Mutating a nanobody against a SinR family protein

The binder covered a mixed surface of a SinR family protein: a helical stretch rich in glutamate and lysine, a neighboring loop bearing tryptophans, and part of a second helix. All structures and binding effects described here were computed, and none was measured.

Target sequence: MNTILIGYDLNKKGQNYETLISEIKKLGTWWHCLDSTWLIKSNATPVSILEKLKQFIDSNDELFITQIYNNSAWIGFNKECSDWLRQNL

Starting nanobody sequence: QVQLVESGGGLVQAGGSLRLSCAASGFTFSDDAMHWYRQAPGKEREWVAAINSSGSRTHYADSVKGRFTISRDNAKNTVYLQMNSLKPEDTAVYYCNVVVDINKFEAGDYWGQGTQVTVSA

This is the structural model for those sequences.
């Protein structure tokens, strides 16, 4: 099970990205303690994830997907968010 | 317990129309986006349409754009799929689908039993 980072910049103002969010949540257990960044536990490849998610964004939106490995650092998260990172990174 | 029950499928001639319904219970329907998928014999399940919780934003697969319309009635806990200008390649079992949070880090992915749509030439 790999750790996948999904980052986006959604350029429409408003809160109508629920369909994108529902598809991200289907990928696996997830961490969403940053506004525009998700970490997902999944065996799916970044390319296959992009092909699925691009159907739920507009031409002005940006989406970045990469596998990440350990050697991480963080600051400022609450206990729940930090514990997830310690356990899964 | 989350339940999704589709209805409205049937046999129709090409060029005809059908309206599918999906009755939802066991979660706060007005909080969640809803999806329609379909699966033709011998093929993988494919996404068809999506609608956000308020109904203000919709998305469609290219194969159905301009022919299908997704809508919802939050007072009746029901999502709809209006299918116009039907083609034989639209023949499939149609499923509604919702993702509902279980906890802060995971969600359940729930599916109905499906309703058969058959489009004859």
């Amino acid at each position: 099970m790999n750790t996948i980072l999904i980052g986006y910049d959604l350029n429409k103002k408003g809160q109508n990205y629920e369909t994108l969010i529902s598809e991200i949540k289907k990928l696996g257990t997830w961490w969403h303690c940053l506004d525009s960044t998700w970490l997902i536990k999944s065996n799916a490849t970044p390319v296959s994830i992009l092909e699925k998610l691009k159907q739920f964004i507009d031409s002005n939106d940006e989406l970045f997907i990469t596998q990440i490995y350990n050697n991480s650092a963080w600051i400022g998260f609450n206990k729940e968010c930090s514990d997830w990172l310690r356990q899964n990174l | 317990q989350v339940q999704l029950v589709e209805s409205g499928g049937g046999l129709v001639q090409a060029g005809g129309s059908l309206r599918l319904s999906c009755a939802a219970s066991g979660f706060t329907f007005s909080d969640d986006a809803m999806h329609w998928y379909r699966q033709a014999p011998g093929k993988e399940r494919e996404w068809v349409a999506a609608i956000n919780s308020s109904g203000s934003r919709t998305h469609y697969a290219d194969s159905v754009k301009g022919r299908f319309t997704i809508s919802r009635d939050n007072a009746k806990n029901t999502v709809y799929l209006q299918m116009n200008s039907l083609k034989p390649e639209d023949t499939a079992v149609y499923y509604c689908n919702v993702v509902v949070d279980i906890n802060k880090f995971e969600a359940g992915d729930y599916w109905g039993q499906g309703t058969q749509v058959t489009v004859s030439a």

Residues are numbered sequentially along each chain, without an antibody numbering scheme, and every mutation is in the binder. In the starting model, CDR1 and CDR2 lay against target E18 and T19, framework Y37 hydrogen-bonded to target E23 and K26, and CDR3 reached from target K25 across W30 to E80. This design was the first running best.

Variant 1. Modeling suggested that, upon I51M+N52G+F105I, the binder lost much of its affinity for the target. No reliable pose emerged. In CDR2, I51 had grazed target T19 and N52 had rested on target E18. In CDR3, F105 had lain against target W31, E80 and W84, with a backbone hydrogen bond to W30. Isoleucine may have been a poor substitute for that flat ring, although the CDR2 mutations could also have been responsible.

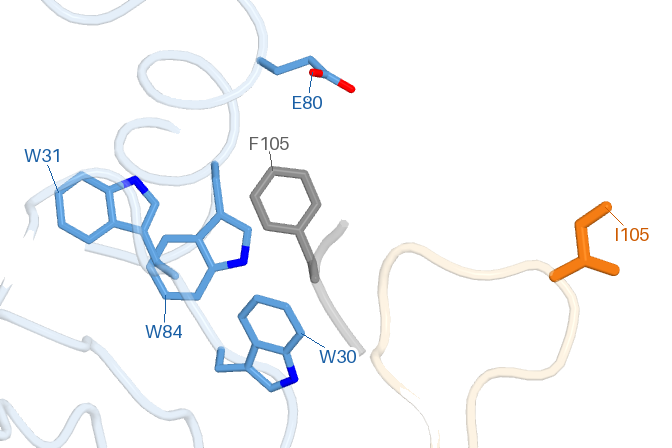
F105I near target W30, W31, E80 and W84, with the variant laid onto the earlier pose and the old side chain gray, the new one orange and target residues blue. Only one of the repeated predictions is pictured each time, with dashes for its possible hydrogen bonds; only those that persist from model to model count as bonds in the text.

Variant 2. After E106S+A107S, the predicted affinity for the target was higher. Binder E106 had leaned on target T29, which the shorter serine only brushed. Binder A107 had scarcely reached target K25 and W30, whereas S107 hydrogen-bonded to W30. Adding a polar contact with so little bulk plausibly helped, though neither mutation was tested alone. This variant became the running best.

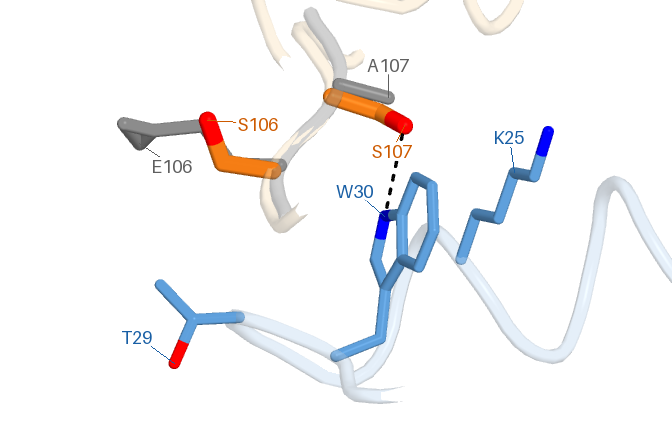
A107S and E106S with target K25, T29 and W30.

Variant 3. The K104R+D109N variant was predicted to bind more strongly than the running best. Binder R104 kept the salt bridge that lysine had made with target E80 and also packed against that residue, as its broad guanidinium group may have allowed. Binder N109 rested on target K26, as aspartate had. Elsewhere, binder R57 came near the like-charged target K12. The arginine at 104 offered the more visible explanation for the gain, and both mutations were carried forward.

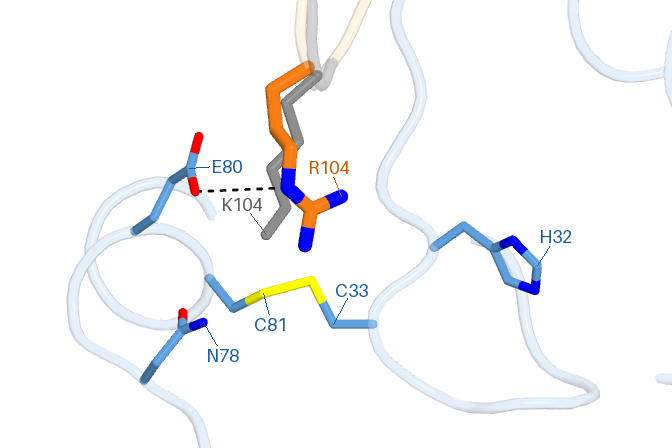
K104R with target H32, C33, N78, E80 and C81.

Variant 4. F105Y+N109Y was flagged as probably far looser than the running best. The complex could not be modeled with confidence. Tyrosine added a hydroxyl to the ring that had sat against target W31 and W84, and put a bulky group beside target K26. Either might have crowded the interface, and the variant was set aside.

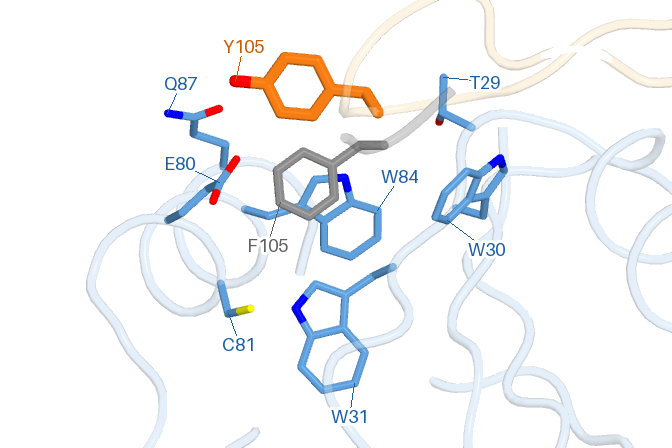
F105Y, with the variant laid onto the earlier pose, near target W30, W31, E80 and W84.

Variant 5. As a result of N52Y+R57H, predicted affinity was neither appreciably gained nor lost. Binder Y52 hydrogen-bonded to the backbone of target Y17 and covered E18 and T19, which binder A33 no longer contacted. Histidine at 57 lay against target Q15, giving up arginine's salt bridge to target D58 and hydrogen bond to the N16 backbone, but also its unfavorable approach to K12. Gains and losses apparently canceled, and the running best stood.

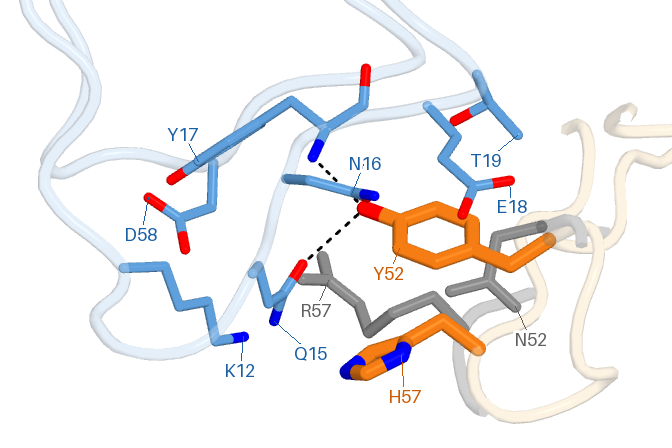
N52Y and R57H with target K12, Q15, N16, Y17, E18, T19 and D58.

Variant 6. Relative to the running best, D32N+N52S did not noticeably alter the modeled association. Binder position 32, in CDR1, made no lasting target contact with either side chain. Serine at 52 rested on target N16, where asparagine had rested on E18. This part of CDR2 seemed to accept both small and large side chains. Neither mutation was kept.

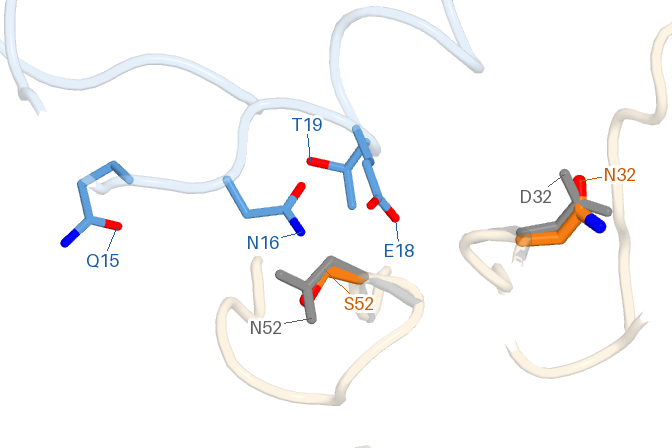
N52S and D32N with target Q15, N16, E18 and T19.

Variant 7. Modeling suggested that, upon A33V+N52S, the binder retained about the same affinity. Valine kept alanine's packing on target E18 and T19 and extended it to S22. However, binder S52 only grazed target E18, and binder R57 lost both its salt bridge to target D58 and its proximity to K12. The extra bulk fitted without evident net benefit, so the running best was unchanged.

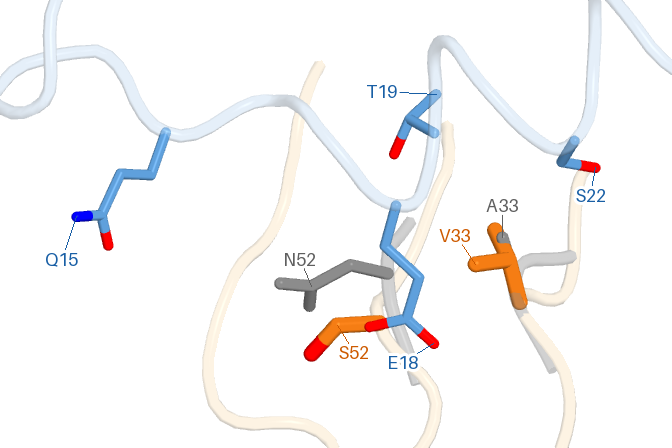
A33V and N52S with target Q15, E18, T19 and S22.

Variant 8. After S106I+S107N, the computed affinity was much lower. No dependable pose was obtained. Binder S106 had lightly touched target T29 and W30, and binder S107 had hydrogen-bonded to W30. Branched isoleucine may have constrained the loop, or asparagine may have been too large for a site that had accepted alanine and serine. Both serines stayed.

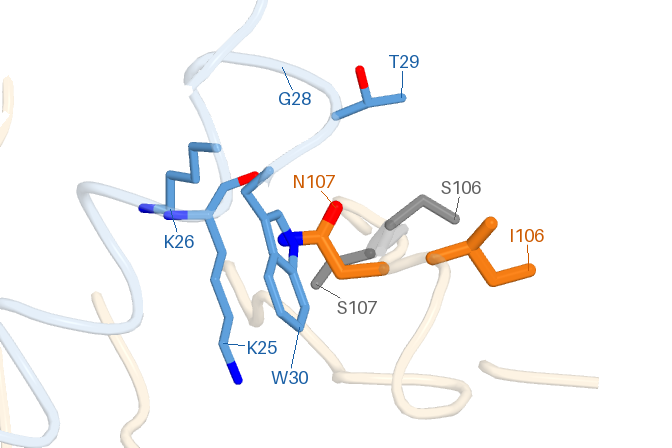
S107N and S106I, with the variant laid onto the earlier pose, near target K25, K26, T29 and W30.

Variant 9. When R104P+N109D was assessed, it was predicted to bind less strongly than the running best. Proline could not reproduce arginine's salt bridge and hardly reached target E80. Binder D109 lay against target K26, much as asparagine had. The lost charge pair, perhaps together with a stiffer backbone, was the likelier cause, and the variant was dropped.

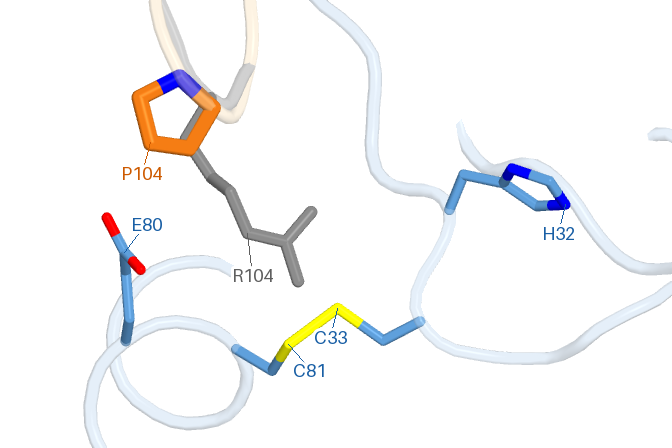
R104P with target H32, C33, E80 and C81.

Variant 10. D101E+R104P was flagged as probably looser than the running best. Binder E101 preserved aspartate's salt bridge to target K25 and its packing on W30, but P104 had no persistent target contact. Binder F105 picked up target C33 and C81, evidently without compensating. Proline at 104 was shared with variant 9, strengthening the inference that it caused the loss. Arginine was retained.

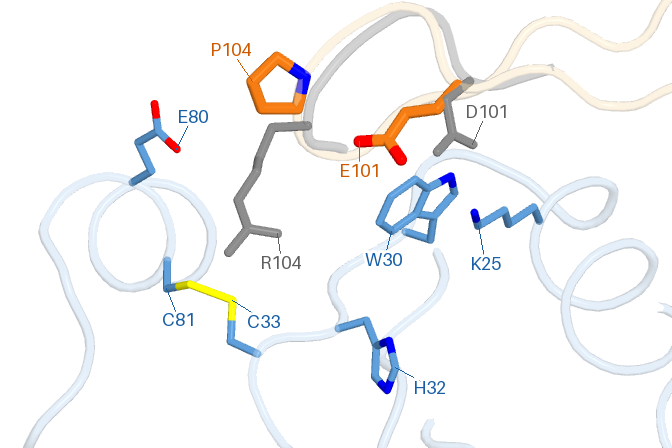
D101E and R104P with target K25, W30, H32, C33, E80 and C81.

Variant 11. As a result of I51Q+S106P+S107N, much of the predicted affinity was lost. The binder could not be placed reliably, so the new contacts were uncertain. Glutamine made position 51 polar, proline restricted the CDR3 backbone, and asparagine again replaced the serine bonded to target W30. The parallel with variant 8 cast suspicion on S107N without isolating it. None of these mutations was kept.

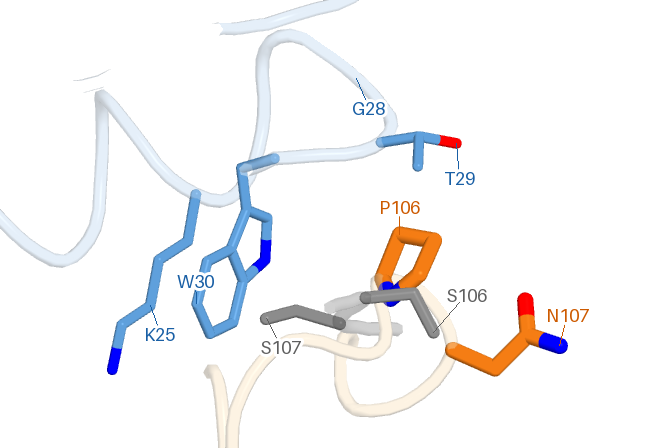
S107N and S106P with target K25, G28, T29 and W30.

Variant 12. Relative to the running best, R104K+S107Y greatly weakened the modeled association. Binder Y107 lay on target W30 without serine's hydrogen bond, and K104 only skimmed target E80. Binder F105 gained target C33 and C81 but lost its backbone bond to W30, while binder N109 left target K26. Because lysine at 104 had formed a salt bridge in earlier designs, the likelier explanation was that tyrosine displaced the loop. The variant was discarded.

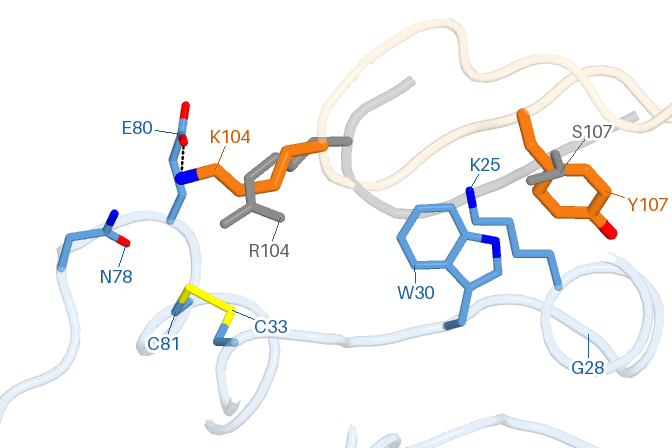
R104K and S107Y with target K25, W30, N78 and E80.

Variant 13. Modeling suggested that, upon A33V+S53A+N109D, the binder gained affinity. Binder D109 now formed a salt bridge with target K26. Alanine at 53 gave up serine's hydrogen bonds to target E18, and V33 packed on E18 but no longer on T19. Nearby, binder R57 paired with target E18 and the Q15 backbone, framework W47 exchanged target Q55 for N16 and T19, and binder H35 released target E23. Since A33V and N109D had each appeared earlier without a gain, S53A or the combination may have permitted this rearrangement. The variant became the running best.

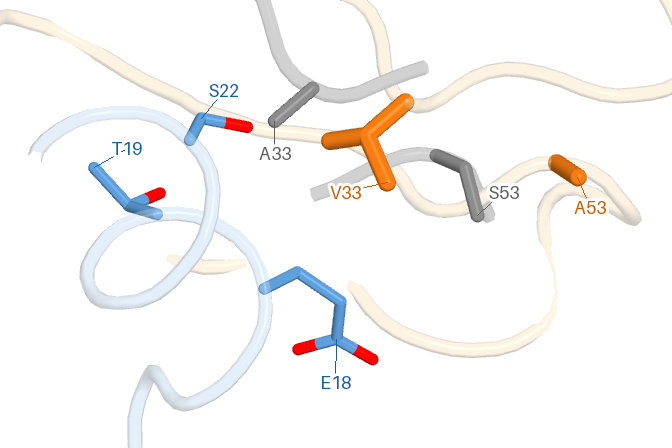
A33V and S53A with target E18, T19 and S22.

Variant 14. After N52S+N103S+S106E, the predicted affinity was essentially the same. Binder S52 loosened its contact with target E18, S103 lost asparagine's faint touch on target W30, and E106 again leaned on target T29. Elsewhere, binder H35 gained a hydrogen bond to target T19. The apparent tolerance of glutamate at 106 hinted that A107S had been the useful part of variant 2. The running best was retained.

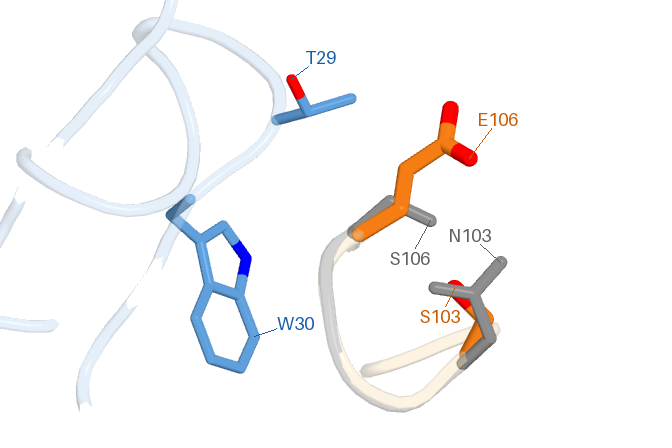
S106E and N103S with target T29 and W30.

Variant 15. The R57K+S106M variant was predicted to bind far less strongly than the running best. It adopted a different pose, in which binder M106 lay against target E80, C81 and W84, a patch partly occupied by binder F105 before. Lysine at 57 kept the positive charge but neither the salt bridge to target E18 nor the bond to the Q15 backbone. Methionine may have drawn the loop toward this greasy patch, or lysine may have failed to anchor CDR2. Neither was adopted.

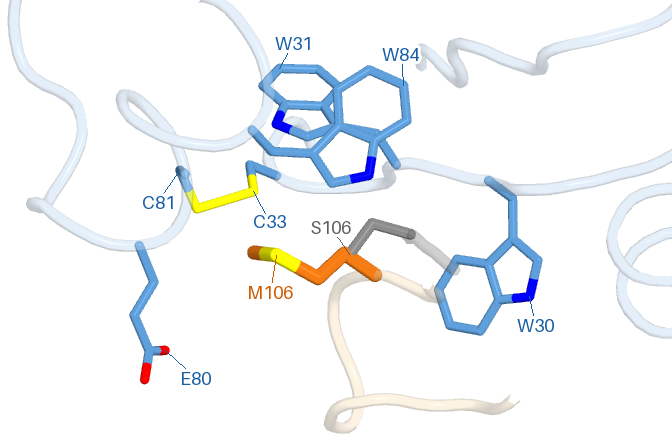
S106M, with the old binder laid onto the new pose, near target W30, W31, E80, C81 and W84.

Variant 16. R57M+D109W was flagged as probably much looser than the running best. Binder M57 merely rested on target Q15, and W109 on target K26, so the salt bridges to target E18 and K26 both disappeared. Binder W47 and H35 returned to target Q55 and E23, respectively. Neutral residues had been tolerated at both positions earlier, so the loss may have reflected hydrophobic bulk at polar sites and the undoing of variant 13's arrangement. The variant was not kept.

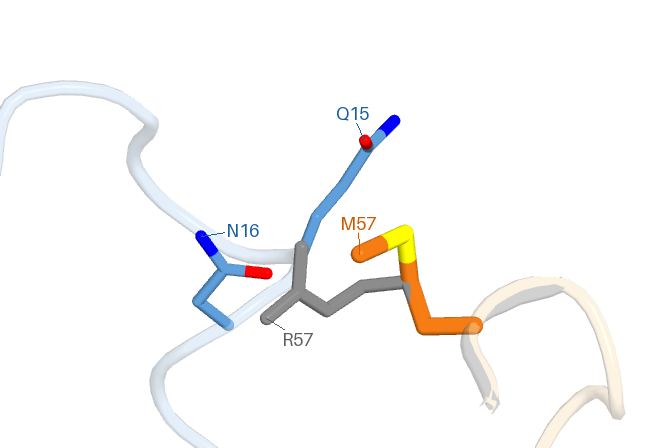
R57M, with the old binder laid onto the new pose, near target Q15 and N16.

The best design overall was variant 13, which carried A33V+S53A+K104R+E106S+A107S, with position 109 back at its original aspartate. Its interface was modeled with confidence, and it was predicted to bind far better than the starting nanobody.

Final sequence: QVQLVESGGGLVQAGGSLRLSCAASGFTFSDDVMHWYRQAPGKEREWVAAINASGSRTHYADSVKGRFTISRDNAKNTVYLQMNSLKPEDTAVYYCNVVVDINRFSSGDYWGQGTQVTVSA

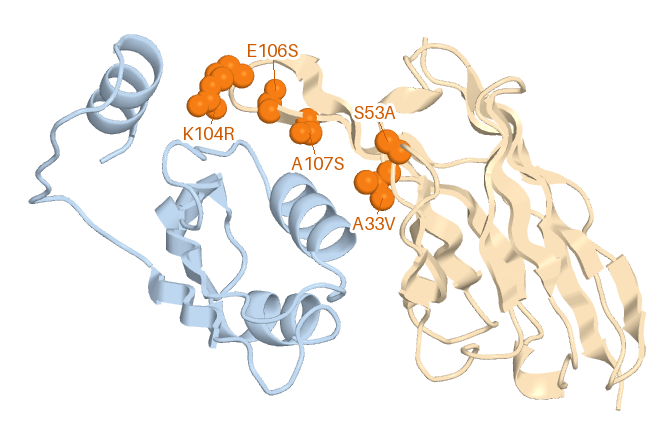
The whole final complex, with the target pale blue, the binder pale orange and side chains that differ from the start as orange spheres.

The predictions favored a binder with an aromatic anchor flanked by complementary charges. In CDR3, that meant phenylalanine at 105 against target W30, W31 and W84, a small serine at 107 hydrogen-bonded to target W30, arginine at 104 for target E80, and acids at 101 and 109 for target K25 and K26. In CDR2, arginine at 57 suited target E18 in the final arrangement, alongside valine at 33 and alanine at 53. Binder H35, Y37, W47, H59, N97 and V99 completed the interface but were never varied.

Positions 32, 52 and 103 appeared tolerant of the substitutions made in otherwise comparable designs, glycine at 52 being the doubtful case, and position 106 accepted serine or glutamate. Although mutations were always tested in combination, the predictions argued against replacing F105, enlarging 107 beyond serine, placing proline at 104, placing proline or hydrophobic residues at 106, and putting an aromatic ring at 109.